Minibinder design against a DUF4406 domain-containing protein

The target is a DUF4406 domain-containing protein from the Brucella/Ochrobactrum group.

Target sequence: MTGCPPVRAGERGKTIYLSGPMTGLPEYNYPAFHRVARELRAGGHYVYNPAEFLFDGPMDAYPIRDAMAAHCAFLCQCADTIVLLSGWKASKGAGIELSLAHYLGLHVVEWRGAE

Starting binder sequence: NIAPLGEVVDVPILIRKNDGERLQLVLQDMTAKEAKKRIKELMKEYGVSRKQVIVKAYDLDGYAVYLDLN

Predicted structure:
Amino acid sequence: MTGCPPVRAGERGKTIYLSGPMTGLPEYNYPAFHRVARELRAGGHYVYNPAEFLFDGPMDAYPIRDAMAAHCAFLCQCADTIVLLSGWKASKGAGIELSLAHYLGLHVVEWRGAE
Amino acid sequence: NIAPLGEVVDVPILIRKNDGERLQLVLQDMTAKEAKKRIKELMKEYGVSRKQVIVKAYDLDGYAVYLDLN
């Protein structure tokens, strides 16, 4: 519950939730998530990357309830920013996450770099 | 494909602790060699066996690679 990155005086990095489409894309779009997460981290930000969520079992048994619980917990408790990957408008999951981010007053950024 | 020891990787880890709690973390900005060492240290710290640990590794381009822990 208190696994959020520590808040420190003078630190400039954001605490970012990374959001974007997964379902229906090659490799669940995981390479794009990992590349963008790496770039954001290199810029000094803390990044929650949902493509890094691990669980027991194969992808066809993906535990959507456990995953969304973890994702939403981070959004509600830790994030100050949501970063949206290309294609997010067609993603039901990203749309839900964005709606939550709006309600919580998070900073909203669309990723414009390479994916 | 096995990650060469010098390859820079990002490594998400899930540890099933002995009390039933799950710990997720990501090793960043390190080589496969460094990641292997850190994973073994974490296992010792939490007193867990290999079967209690799930590890993935991703190269600079975001593609999955295999991290040989043996």
């Amino acid at each position: 519950m208190t696994g959020c990155p520590p808040v420190r005086a003078g630190e400039r990095g954001k605490t970012i939730y990374l959001s974007g489409p997964m379902t229906g894309l090659p490799e669940y779009n995981y390479p794009a998530f990992h590349r963008v997460a790496r770039e954001l981290r290199a810029g000094g930000h803390y990044v929650y990357n949902p493509a890094e969520f691990l669980f027991d079992g194969p992808m066809d048994a993906y535990p959507i309830r456990d995953a969304m619980a973890a994702h939403c917990a981070f959004l509600c408790q830790c994030a100050d920013t949501i970063v949206l990957l290309s294609g997010w408008k067609a993603s039901k999951g990203a749309g839900i996450e964005l709606s939550l981010a709006h309600y919580l007053g998070l900073h909203v950024v669309e990723w414009r770099g390479a994916e | 494909n096995i990650a060469p020891l010098g390859e820079v990787v990002d490594v998400p880890i899930l540890i099933r602790k002995n009390d039933g709690e799950r710990l997720q973390l990501v090793l960043q900005d390190m080589t496969a060699k460094e990641a292997k060492k850190r994973i073994k240290e974490l296992m010792k710290e939490y007193g867990v066996s290999r079967k209690q640990v799930i590890v993935k590794a991703y190269d600079l381009d975001g593609y999955a690679v295999y991290l040989d822990l043996n």

All structures and effects on binding described here are computed predictions, and none has been measured.

Variant 1. L14F + D59E is strongly disfavored by the calculation relative to the starting binder, which remains the parent. Binder Leu14, on the first strand, rests against target Leu54, while the binder's loop residue Asp59 has no lasting partner. The variant cannot be placed reliably on the target. A phenyl ring may be too bulky for the leucine-to-leucine fit, but the two mutations cannot be judged separately.

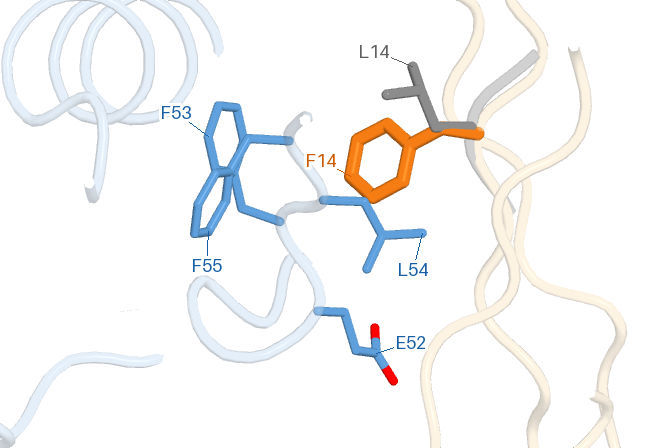
L14F overlaid on the parent's pose, with the old side chain gray, the new one orange, and target Glu52, Phe53, Leu54 and Phe55 blue. Only one of the repeated predictions is pictured each time, with dashes for its possible hydrogen bonds; the discussion ignores those that don't recur across predictions.

Variant 2. Q24L + I54N is also strongly disfavored. In the parent, Gln24 on the second strand lies against target Leu54 and hydrogen-bonds to its backbone, and binder Ile54 on the third strand touches target Asp56. No dependable complex emerges for the variant. Leucine's side chain cannot make that hydrogen bond, and asparagine offers less nonpolar surface than isoleucine, so either could be responsible.

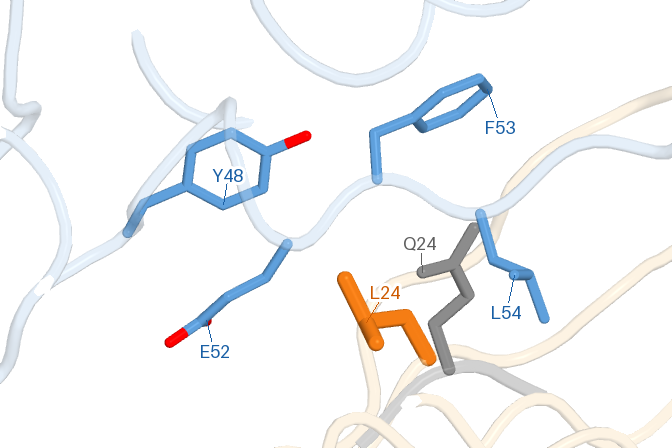
Binder mutation Q24L beside target Tyr48, Glu52, Phe53 and Leu54.

Variant 3. P4K + V8R is favored by the calculation and becomes the parent. Both sites are in binder loops. Val8 only grazes target Arg38, and neither Pro4 nor the new side chains hold a steady contact. Elsewhere, binder Asp10 gains a salt bridge with target Arg41 and binder Gln24 reaches target Phe53, while binder Val26 and Tyr63 lose their packing on target Glu52 and Pro31, respectively. The benefit may be indirect, since contacts at the mutated sites do not explain it.

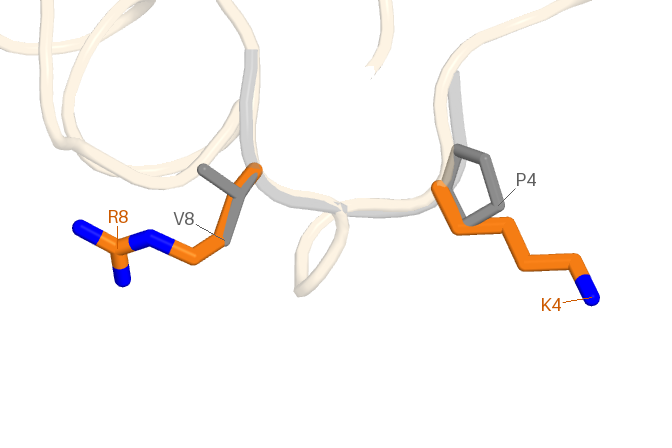
V8R and P4K, with the old binder overlaid on the new pose and no target residue near enough to draw.

Variant 4. The pair D61W + G62Y is heavily disfavored, and the parent stands. These neighboring binder loop residues originally brush target Arg35 and His34, respectively. With two large aromatic rings in their place, the binding arrangement becomes uncertain. The loop may lack room for them, or may rely on the backbone freedom of glycine.

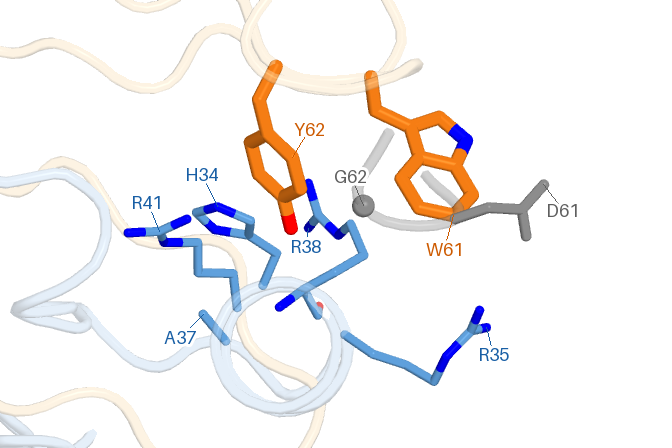
G62Y and D61W overlaid on the parent's pose, near target His34, Arg35, Arg38 and Arg41.

Variant 5. With P12L + Y58H, the design is strongly disfavored. In the parent, first-strand Pro12 sits against target Glu52 and Leu54, and the binder's third-strand Tyr58 against target His34 and Glu52. The variant docks differently: its Leu12 meets target Phe55, and its His58 just reaches target Pro58. This suggests that the compact proline, the tyrosine ring, or both help set the binder's orientation.

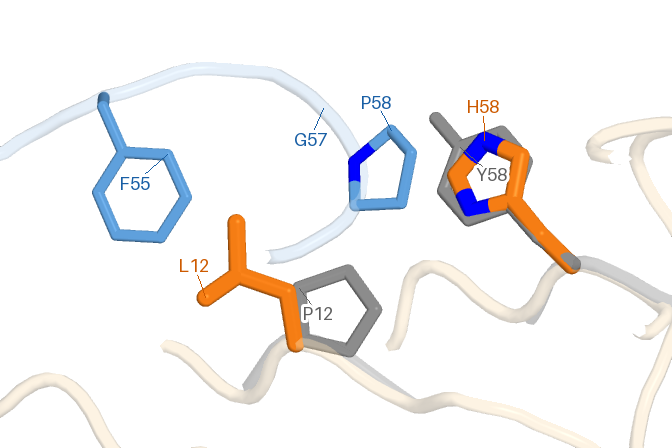
P12L and Y58H near target Phe55, Gly57 and Pro58, with the old binder overlaid on the new pose.

Variant 6. Q24F + L60E is disfavored by the calculation and is not kept. Binder Phe24 spreads across target Glu52, Phe53 and Leu54 but gives up glutamine's hydrogen bond to the backbone. In the binder loop, Glu60 only skims target Arg38, against which Leu60 packs, so the opposite charges yield no salt bridge. Binder Arg8 also comes close to that same positively charged residue. Although binder Leu14 gains target Phe55, other contacts disappear, including a hydrogen bond from binder Gln28 to the backbone of target His45. The added aromatic surface apparently does not repay these costs.

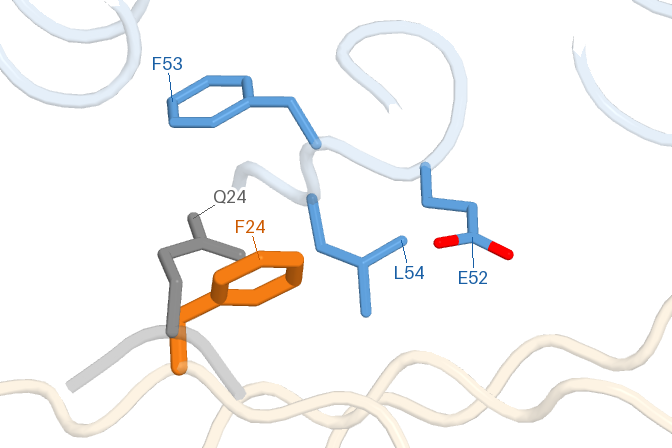
Binder mutation Q24F with target Glu52, Phe53 and Leu54.

Variant 7. R16D + V26K is disfavored by a wide margin. The parent's Arg16, on the first strand, forms a salt bridge with target Asp56, and its second-strand Val26 contacts target Tyr46. The variant has no trustworthy placement. Aspartate would turn an attractive charge pair into a repulsive one, while lysine would put a long, charged chain at a small nonpolar contact.

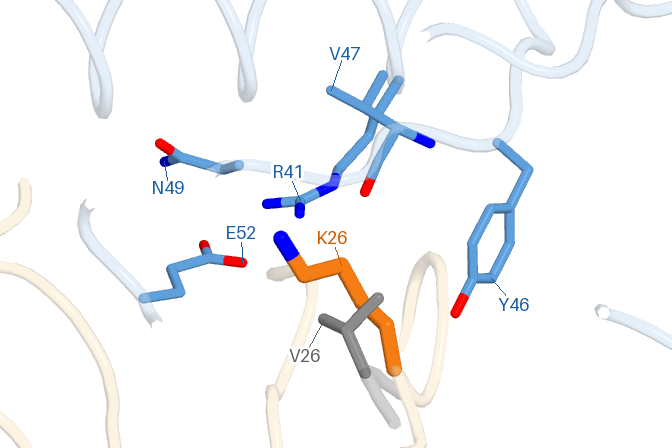
V26K overlaid on the parent's pose, among target Arg41, Tyr46, Val47, Asn49 and Glu52.

Variant 8. The double alanine mutation R16A + D61A is strongly disfavored and leaves the pose unresolved. It removes the binder side chains that pair with target Asp56 and lightly touch target Arg35. No repulsive charge is introduced here, so simply losing the salt bridge may be costly, although an effect of Ala61 on the binder loop cannot be excluded.

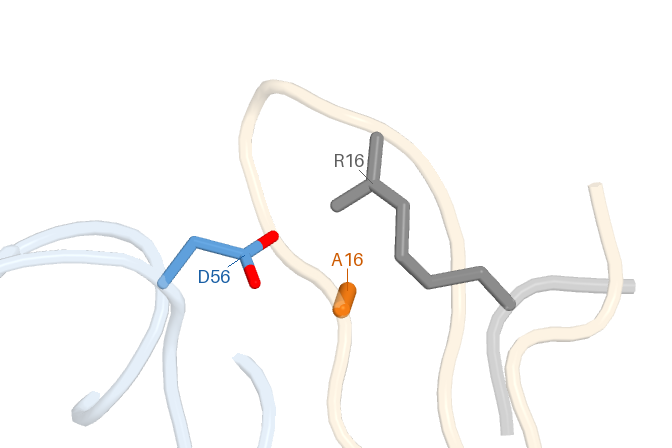
R16A overlaid on the parent's pose, with target Asp56.

Variant 9. For Q24W + V26H, the calculation strongly disfavors the change. On the parent's second strand, Gln24 contacts target Phe53 and the backbone of target Leu54, while binder Val26 leans on target Tyr46. The new complex is too uncertain for contacts to be read. Two larger rings side by side on the strand could crowd the interface and disrupt the hydrogen bond that glutamine supplies.

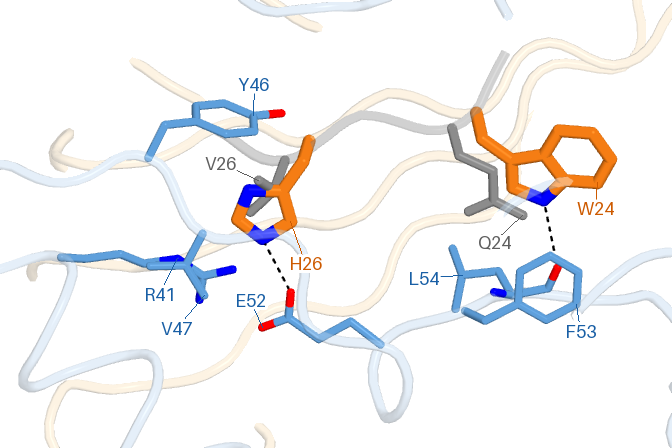
Q24W and V26H with target Arg41, Tyr46, Val47, Glu52, Phe53 and Leu54.

Variant 10. V26Y + Y58T is heavily disfavored, so variant 3 remains the parent. One mutation enlarges the binder residue facing target Tyr46, and the other strips away the ring lying against target His34 and Glu52. No convincing docking results. Threonine is probably too short to replace that ring, and a tyrosine on another strand need not compensate.

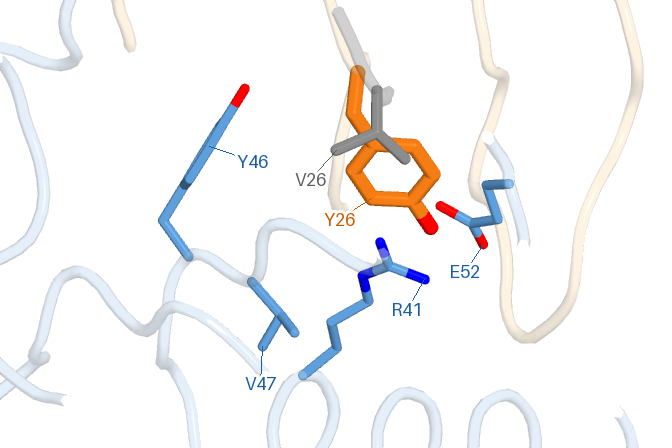
Binder mutation V26Y near target Arg41, Tyr46, Val47 and Glu52.

Variant 11. R16K + Q28D is favored, and both mutations carry forward. Binder Lys16 preserves the salt bridge with target Asp56 and also packs against it. On the binder's second strand, Asp28 stays against target Arg41 but lacks glutamine's hydrogen bonds to that residue and to the target backbone at His45 and Val47. Binder Leu14 gains target Phe55, binder Val26 moves from target Tyr46 to Glu52, and binder Asp61 adds a backbone hydrogen bond with target Arg35. Binder Asp10, however, loses target Arg41. The gain may come from this redistribution of contacts around an intact charge pair.

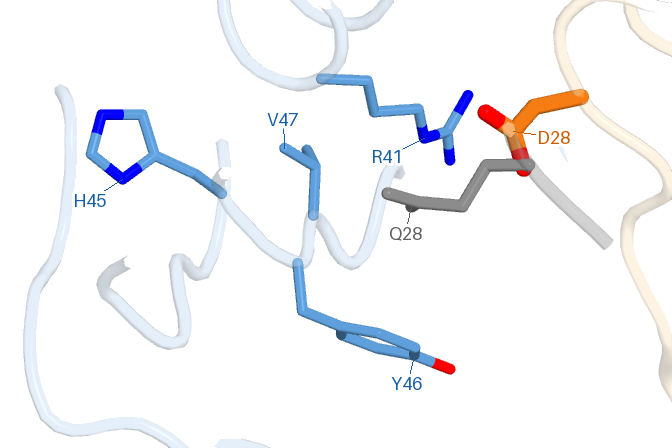
Binder mutation Q28D with target Arg41, His45, Tyr46 and Val47.

Variant 12. Against the new parent, D10N + Y63I is strongly disfavored. The binder's first-strand Asp10 forms a salt bridge with target Arg38, whereas neutral Asn10 makes only glancing contact with target His34, Arg41 and Glu52. In the binder loop, Ile63 keeps tyrosine's contact with target Pro31 but loses target Glu27. A new salt bridge from binder Asp28 to target Arg41 and the removal of a negative charge near target Glu52 seem insufficient to offset these losses.

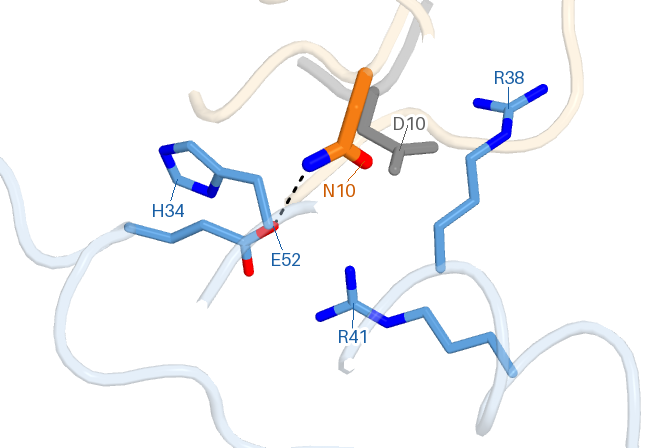
Binder mutation D10N among target His34, Arg38, Arg41 and Glu52.

Variant 13. K16Q + G62Y is sharply disfavored by the calculation, with no reliable bound arrangement. Glutamine lacks the charge that pairs binder Lys16 with target Asp56. Tyrosine adds bulk where binder Gly62 passes close to target Pro31, His34 and Arg35. Either could account for the result, as they echo variants 8 and 4, respectively.

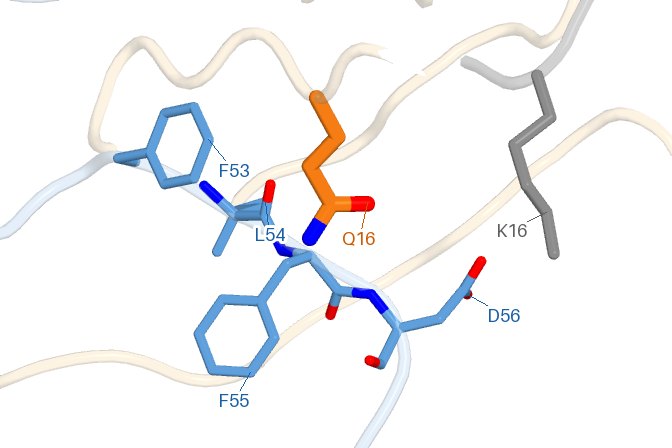
K16Q overlaid on the parent's pose, beside target Phe53, Leu54, Phe55 and Asp56.

Variant 14. E45K + L60K is favored by the calculation and takes over as the parent. Binder position 45, in the helix, has no persistent target contact before or after. In the loop, binder Lys60 lies against target Arg38 as leucine does, presumably using its hydrocarbon stem despite the like charges. Binder Arg8 gains a backbone hydrogen bond with target Arg38, and binder Asp10 recovers its salt bridge with target Arg41. These gains may explain the improvement, but cannot be assigned to either mutation alone.

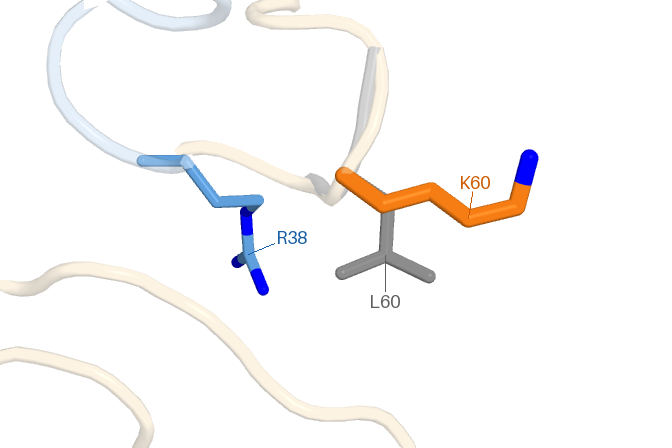
Binder mutation L60K next to target Arg38.

Variant 15. The two leucines of Q24L + Y58L are strongly disfavored. The parent's Gln24 lies along target Phe53 and Leu54 and hydrogen-bonds to the latter's backbone, and its Tyr58 meets target His34. The variant finds no well-defined position. Nonpolar bulk seems a poor substitute for the amide, the aromatic ring, or both.

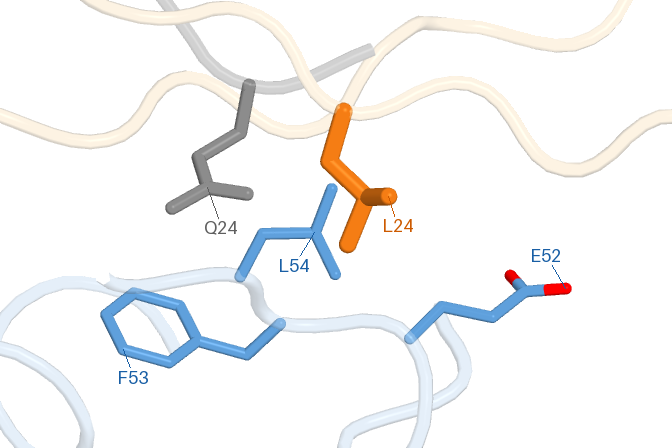
Q24L overlaid on the parent's pose, with target Glu52, Phe53 and Leu54.

Variant 16. K16Q + D29L is heavily disfavored, leaving the parent unchanged. The binder again loses the positive charge facing target Asp56, while its second-strand Asp29, only marginally in touch with target Arg38, becomes nonpolar. The predicted complex is unreliable. The missing salt bridge is the likelier cause, given the other mutations at binder position 16.

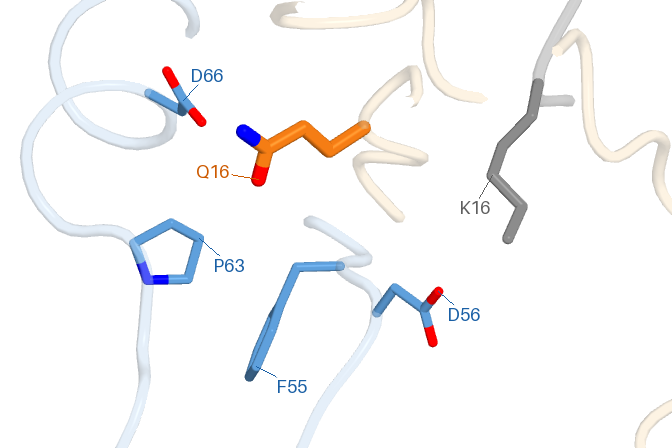
K16Q overlaid on the parent's pose, with target Phe55, Asp56, Pro63 and Asp66.

The best design overall is variant 14, which carries P4K + V8R + R16K + Q28D + E45K + L60K. It is strongly favored by the calculation over the starting binder, and its interface is predicted with confidence.

Final binder sequence: NIAKLGERVDVPILIKKNDGERLQLVLDDMTAKEAKKRIKELMKKYGVSRKQVIVKAYDKDGYAVYLDLN

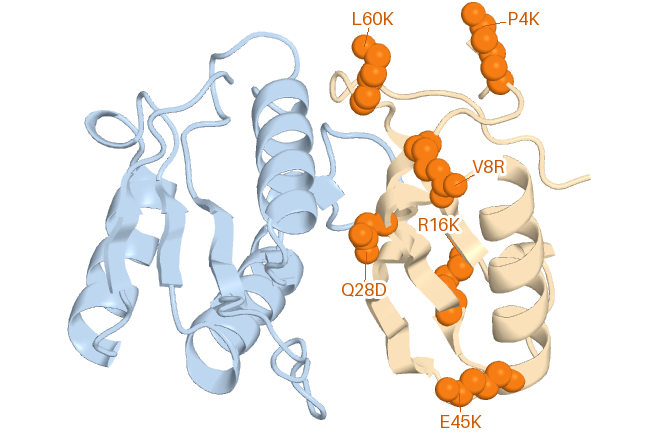
The whole final complex, with the target pale blue, the binder pale orange, and side chains that differ from the start as orange spheres.

The predictions favor a binder that covers the target's Glu52 to Asp56 stretch and forms salt bridges at two sites. Because every mutation comes with a partner, the preferences at individual positions are inferences. Binder position 16 appears to need a positive side chain, lysine or arginine, for target Asp56. Binder position 10 suits aspartate, which pairs with target Arg38 and Arg41. Between them, the binder's Pro12 and Leu14 provide modest nonpolar surfaces for target Leu54, while its Gln24 adds both packing and a hydrogen bond to the target backbone. Binder Val26, Ile54 and Lys56 complete this patch.

Toward the other edge, the favored designs keep binder Tyr58 against target His34 and binder Tyr63 by target Glu27 and Pro31, with leucine or lysine at binder position 60 along target Arg38. The predictions argue against neutralizing binder positions 10 or 16, reversing the charge at 16, exchanging Gln24 for a hydrophobic residue, shrinking either tyrosine, or adding bulk at 12, 14, 26, 61 or 62.